# Design review: an antibody Fv against the toxin HicA

Target, HicA from Campylobacterales: MASKDKLLKRIQNNPKAVSFADLQKLLEYNGFVLDRVKGSHHTFYKGDITFTIPYRKPVKEIYVKIALKFIQGDNQ

Starting Fv: VH: EVQLQQSGPELVKPGASVKMSCKASGYIFTFWLIHWVKQKPGQGLEWIGFIRILDGITKYNEKFKGKATLTSDKSSSTAYMELSSLTSKDSAVYYCARAYTAIGGLAYWGQGTTLTVSS VL: DVLMTQTPLSLPVSLGDQASISCRSSQSVLDKNGNNFLEWYLQKPGQSPKLLIYKASNRLSGVPDRFSGSGSGTDFTLKISRVEAEDLGVYYCFQNFNYTGTFGGGTKLEIK

Folding the sequences together gives this model.
Amino acid sequence: MASKDKLLKRIQNNPKAVSFADLQKLLEYNGFVLDRVKGSHHTFYKGDITFTIPYRKPVKEIYVKIALKFIQGDNQ
Amino acid sequence: EVQLQQSGPELVKPGASVKMSCKASGYIFTFWLIHWVKQKPGQGLEWIGFIRILDGITKYNEKFKGKATLTSDKSSSTAYMELSSLTSKDSAVYYCARAYTAIGGLAYWGQGTTLTVSS
Amino acid sequence: DVLMTQTPLSLPVSLGDQASISCRSSQSVLDKNGNNFLEWYLQKPGQSPKLLIYKASNRLSGVPDRFSGSGSGTDFTLKISRVEAEDLGVYYCFQNFNYTGTFGGGTKLEIK
């Protein structure tokens, strides 16, 4: 979808300035499910992968890059 | 690099229990499931189950419910499998494995732990 | 339970032959997103299994392009276009749909 592709490109182009809401949308578009929240920590899963992202404005770049790696690993 | 290092061979008597280990390195241990697989001598592969490391949730092949118990220790990056009420049918090589992607593809395997159950 | 039927059980070949191995599941392993939860492994004597193909047709990095996977739903095939000595061993298909795995019975690829 065009909106999925626009979101992905925006995040790839500027991983230091990603809102938590946008990262969550990207993950959900790619089949991740928010499993639980404990404090600031939001745990997502898809199949064999589970990983936790601390809420922050903006999200720390390291977590954005990890999410991109998980999303793009099968499509590159 | 992702590595799974398994504990050494075990020789045990029928009726005993055994606990073998699978030490992970080269990745974030809590981000992935660990699968376990059985192979009897000269026979095929059987999937035992998995453990979700983050929270300890397990899923078992029905054949191994009551036989296998999967656990882990996050601080040592080690997964464990305990086999109970051992018989000669439990003699096998046991592997731990991790997937390549969310969709699967067990690309990373331990070297196997040989279990011999002998009276 | 998803049953995996793998044929043939033994496949004698000459080096350079094409080889074809079939795997059939009792239930579809295709999800609603179009992903087939079907994998192919090679196991050589004394070694751990080695992943060759995931998602029915995706070669793992480093696997030669003479290996190809095809099929969807319930019927899957692994082809080796020109068998080399390093390809000999036992091949397994594996399904992992809905968090429950099942291996096929194996196919031994061996020299005639």

Antibody residues carry the prefix H: or L: and are numbered sequentially along each chain, while target residues have no prefix. All structures and outcomes here were computed by a model, and none was measured at the bench.

The site spanned a target hairpin, with Y45 and T50 on its strands and G47 and D48 at the turn, and a helix bearing I66 and F70. CDR-H1 lay along the hairpin's edge, CDR-H2 faced D35 and R36, and CDR-H3 reached from the turn to D74. Each mutant was built on and compared with the incumbent, the best design up to that point.

## H:R52→D/H:T101→K

H:R52→D/H:T101→K was predicted to diminish binding sharply. H:R52, in CDR-H2, had formed a salt bridge with D35 and rested against T50, though close to the like-charged R36. H:T101, in CDR-H3, had touched D74. The mutant could not be placed reliably. An aspartate might repel D35, but either mutation could have been responsible.

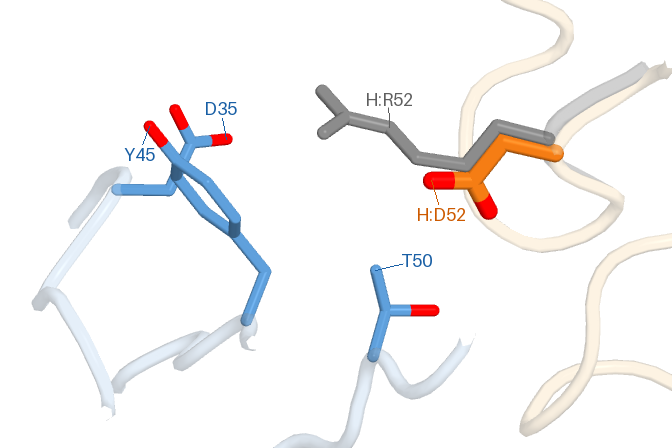
H:R52→D overlaid on the incumbent's pose near D35, Y45 and T50, with the old side chain gray, the new one orange and target residues blue. Each close-up shows one of several predicted models, with close polar atoms joined by dashes; some don't hold up in repeat predictions, and the text doesn't count them.

## H:R52→K

With H:R52→K, predicted binding diminished. Lysine still touched T50 but lost the salt bridge to D35. Positive charge alone was evidently insufficient, perhaps because lysine lacks arginine's reach and broad guanidinium group.

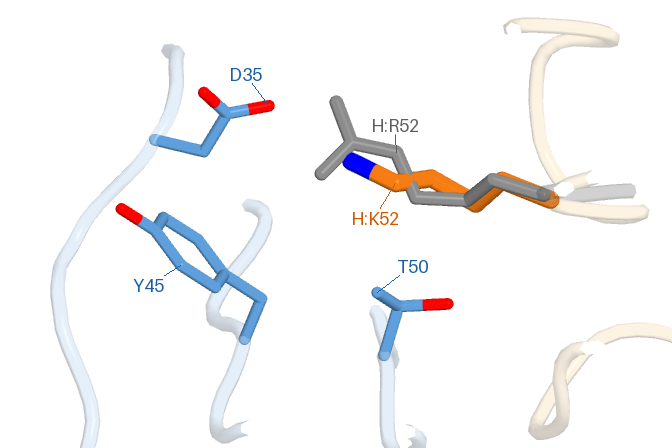
H:R52→K beside D35, Y45 and T50.

## H:F31→L

H:F31→L brought a large predicted drop in binding. This CDR-H1 phenylalanine had nestled against F51 and F70 while its backbone hydrogen-bonded to that of T50. Leucine gave no dependable pose. It is also hydrophobic, so the aromatic ring's size and flat face probably mattered.

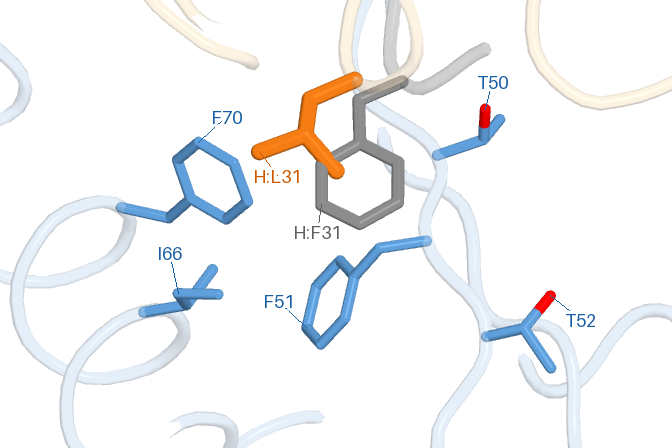
H:F31→L among T50, F51, I66 and F70.

## H:D55→E/H:A102→R

The pair H:D55→E/H:A102→R was expected to diminish binding greatly. H:D55 had formed a salt bridge with R36, near the like-charged D35. H:A102 had fitted against K46 and I49, with a backbone hydrogen bond to D48. No trustworthy complex emerged. Arginine may have been too bulky and too positive beside K46, although the longer acid could also have contributed.

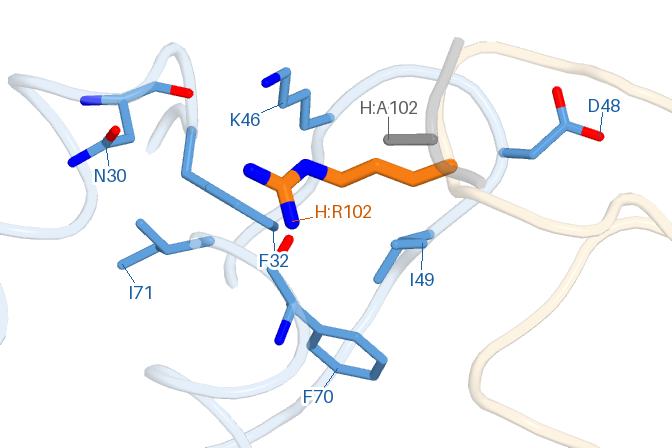
H:A102→R overlaid on the incumbent's pose near K46, D48, I49 and F70.

## H:T101→S

H:T101→S was predicted to boost binding and became the incumbent. Threonine had leaned on D74, whereas serine only grazed D48, so these contacts did not explain the gain. Removing the branched side chain may have let CDR-H3 settle more easily.

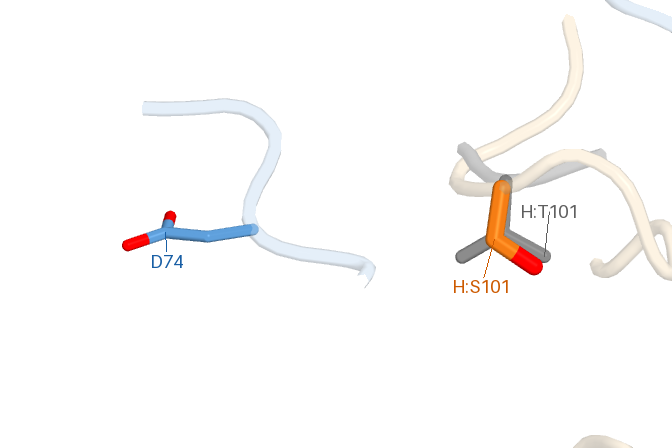
H:T101→S with D74.

## H:F31→K/H:A99→Y

Predicted binding fell steeply with H:F31→K/H:A99→Y. In the incumbent, the H:F31 ring met F51, I66 and F70, and H:A99 in CDR-H3 sat against D48. The model found no convincing pose. A charge in the hydrophobic patch and a large ring crowding D48 were both plausible causes.

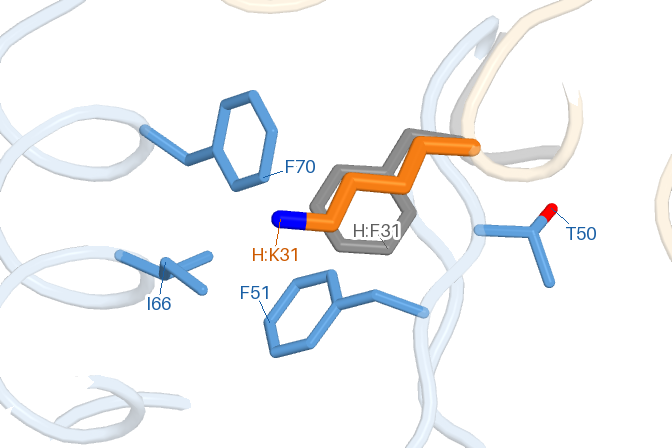
H:F31→K overlaid on the incumbent's pose near F51, I66 and F70.

## H:F31→L/H:R98→N

H:F31→L/H:R98→N was predicted to diminish binding severely. It removed the ring that met F51, I66 and F70, along with an arginine at the base of CDR-H3 that only brushed N75. The pose was unresolved. Leucine alone had already had that effect, so little could be learned about asparagine.

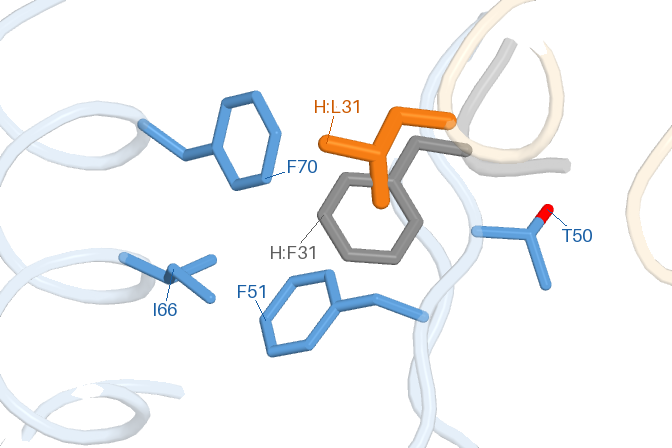
H:F31→L overlaid on the incumbent's pose near T50, F51, I66 and F70.

## H:R98→L

On its own, H:R98→L greatly diminished predicted binding. The mutant had no reliable pose, which the loss of a glancing contact with N75 could hardly explain. Arginine at this position often braces CDR-H3 in antibodies, so its role may have been structural.

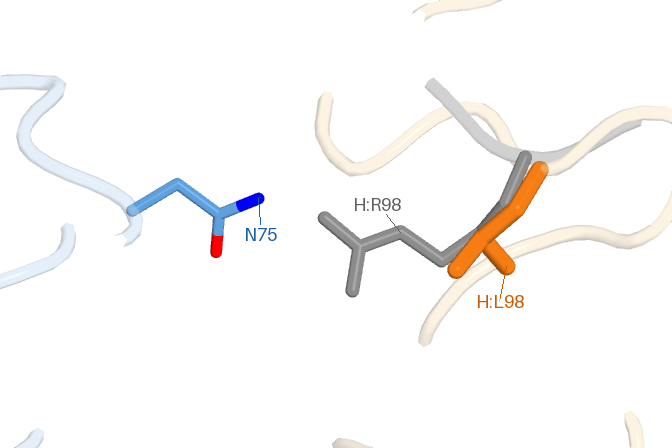
H:R98→L overlaid on the incumbent's pose beside N75.

## H:R52→P/H:Y100→L

A large loss of binding was predicted for H:R52→P/H:Y100→L. H:R52 had engaged D35 and T50, and H:Y100 had lain against N75, hydrogen-bonding to it through the backbone. The mutant's placement was uncertain. Proline cannot form the salt bridge and might distort CDR-H2, but its effect was not separated from leucine's.

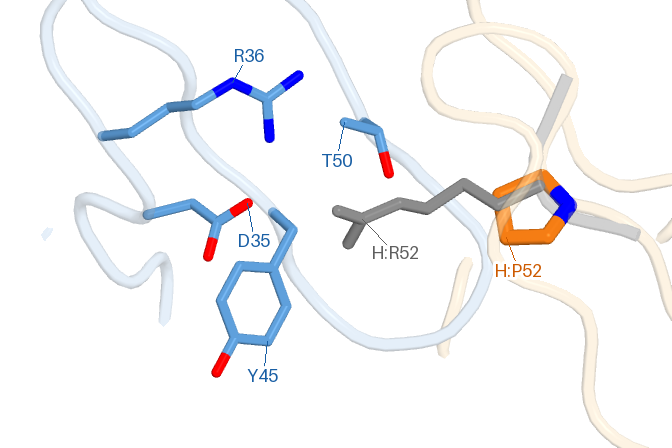
H:R52→P overlaid on the incumbent's pose near D35, R36, Y45 and T50.

## H:R98→S/H:A99→L

H:R98→S/H:A99→L was expected to diminish binding by a wide margin. The original residues had skimmed N75 and abutted D48, respectively, and their replacements yielded no credible complex. Lost loop support, extra bulk at the hairpin turn, or both may have been at work.

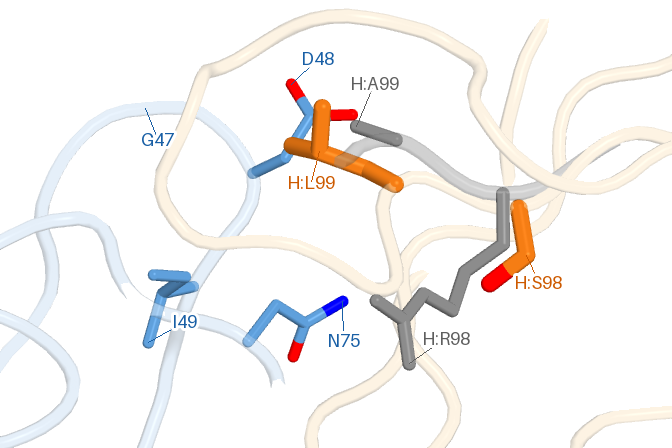
H:R98→S/H:A99→L overlaid on the incumbent's pose near G47, D48, I49 and N75.

## H:R98→H

For H:R98→H, the model predicted sharply diminished binding. Here too, a residue that scarcely reached N75 was replaced and the pose became unreliable. Histidine is polar but shorter and mostly neutral, so the result fitted a need for arginine's length or charge within the antibody.

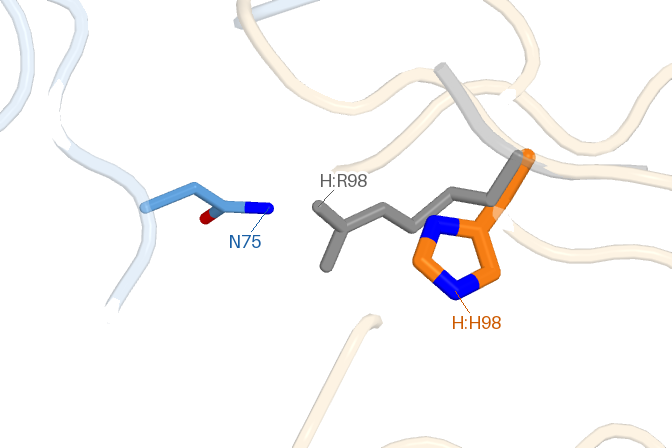
H:R98→H overlaid on the incumbent's pose beside N75.

## H:F31→Y/H:Y100→R

H:F31→Y/H:Y100→R boosted predicted binding, and both mutations were carried forward. Tyrosine preserved the backbone bond to T50 and the ring contacts with F51, I66 and F70. H:R100 gave up its predecessor's hold on N75 and only lightly touched G73 and Q76, while H:W32 also left N75.

Meanwhile, H:S101 and the backbone of H:A102 gained hydrogen bonds to D74. A better fit between CDR-H3 and the end of the target helix may explain the gain, though neither mutation was tested alone.

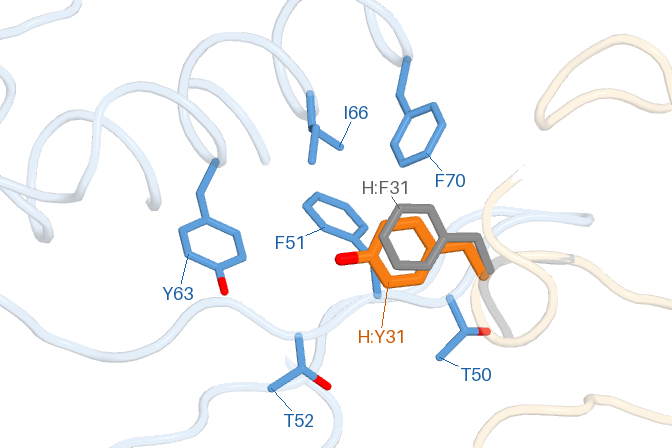
H:F31→Y among T50, F51, Y63, I66 and F70.

## H:Y31→F/H:L54→I

H:Y31→F/H:L54→I was predicted to diminish binding. Phenylalanine kept tyrosine's contacts and added some packing against T50, and isoleucine touched T50 as leucine had. Elsewhere, the hydrogen bond from H:S101 to D74 disappeared. The contacts changed too little to show whether the missing hydroxyl or the altered branching was responsible.

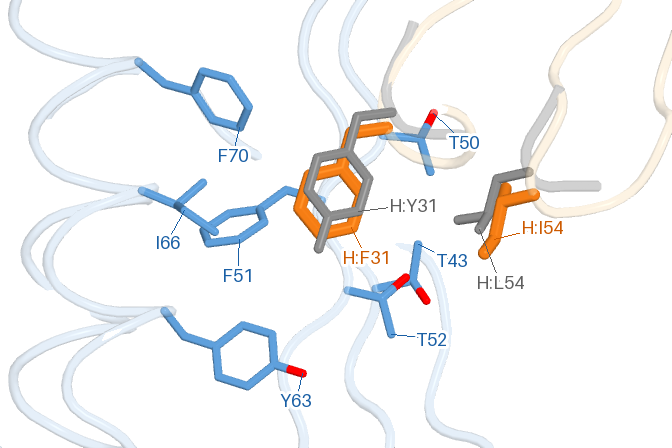
H:Y31→F/H:L54→I near T43, T50, F51, I66 and F70.

## H:D55→L/H:A99→S

Binding was predicted to diminish greatly with H:D55→L/H:A99→S. The antibody adopted a different pose, in which H:L55 lay against K25, E28 and Y29 instead of forming aspartate's salt bridge with R36. H:S99 had no consistent partner, where alanine had touched D48. Losing the charge pair may have loosened the original pose, but serine could have played a part.

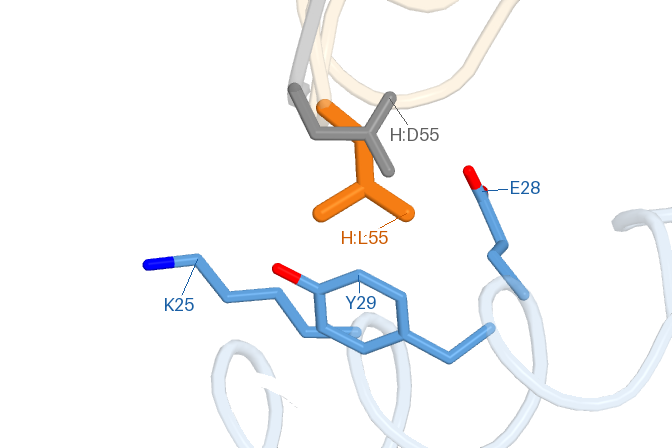
H:D55→L near K25, E28 and Y29, with the incumbent overlaid on the new pose.

## H:L54→D/L:Y99→R

H:L54→D/L:Y99→R was predicted to boost binding and replaced the incumbent. H:D54 retained leucine's contact with T50 and added a salt bridge to R36. In CDR-L3, L:R99 still touched G47 but lacked tyrosine's hydrogen bond to its backbone. H:R52 shifted from T50 to Y45, and H:S101 lost its bond to D74, which was therefore not essential. The new salt bridge was the most visible explanation, although the mutations' contributions were not isolated.

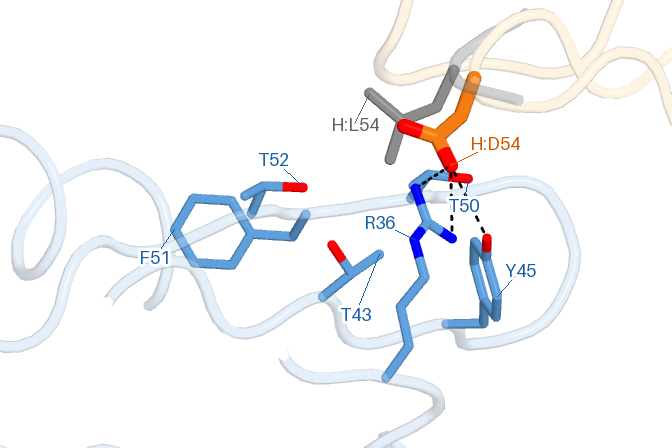
H:L54→D near R36, T43, Y45 and T50.

## H:R52→L/H:R100→K

H:R52→L/H:R100→K produced a steep decline in predicted binding. By this stage H:R52 rested against Y45 without its bridge to D35, and H:R100 made only faint contact with G73 and Q76. The mutant had no well-defined pose. Arginine at H:52 may offer useful shape as well as charge, but the second mutation left that uncertain.

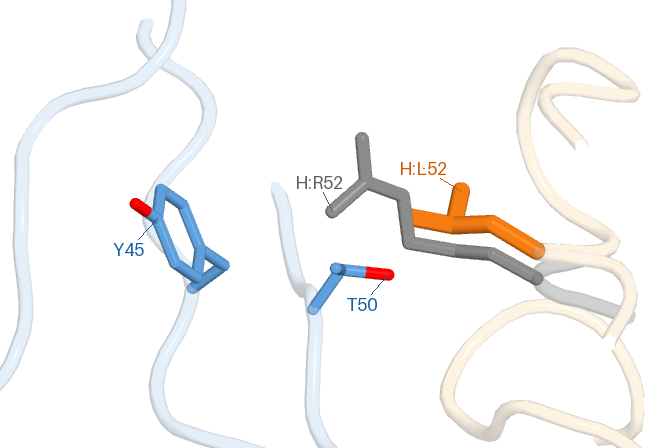
H:R52→L overlaid on the incumbent's pose near Y45 and T50.

## The resulting design

The best design carried H:F31→Y/H:L54→D/H:Y100→R/H:T101→S/L:Y99→R. It was predicted to bind far better than the starting Fv, with a confidently modelled interface.

Final Fv: VH: EVQLQQSGPELVKPGASVKMSCKASGYIFTYWLIHWVKQKPGQGLEWIGFIRIDDGITKYNEKFKGKATLTSDKSSSTAYMELSSLTSKDSAVYYCARARSAIGGLAYWGQGTTLTVSS VL: DVLMTQTPLSLPVSLGDQASISCRSSQSVLDKNGNNFLEWYLQKPGQSPKLLIYKASNRLSGVPDRFSGSGSGTDFTLKISRVEAEDLGVYYCFQNFNRTGTFGGGTKLEIK

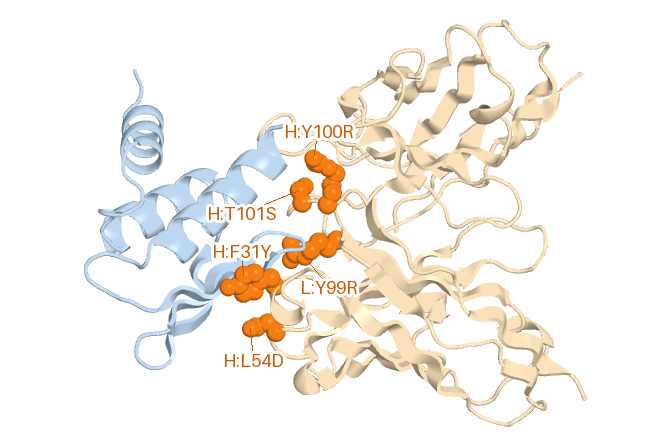
The whole final complex, with the target pale blue, the Fv pale orange and side chains that differ from the start as orange spheres.

## What HicA wants from a binder

The predictions favored an aromatic ring at H:31 against F51, I66 and F70, with H:W32 alongside at I49 and F70. Backbone hydrogen bonds tied H:Y31 to T50 and both H:L33 and H:A102 to D48, which also hydrogen-bonded with H:H35. Of these, H:W32, H:L33 and H:H35 were never varied, so their value rested on contacts alone.

In CDR-H2, the favored arrangement was arginine at H:52 against Y45, an acid at H:54 facing R36, and H:D55, which ended up hydrogen-bonded to Y45. In CDR-H3 it was arginine at H:98, serine rather than threonine at H:101, and small alanines at H:99 and H:102 by the hairpin turn. The light chain completed the rim, with L:R99 at G47 and with L:K55 and L:Y54 bonding to the backbones of D74 and Q76. The arginines at H:100 and L:99, like H:Y31 and H:D54, were supported only as members of pairs.

The predictions argued most clearly against leucine at H:31 and against replacing H:R52 or H:R98. Bulk at H:99 or H:102, lysine at H:31 and changes to H:D55 also looked unfavorable, though each was seen only alongside another mutation.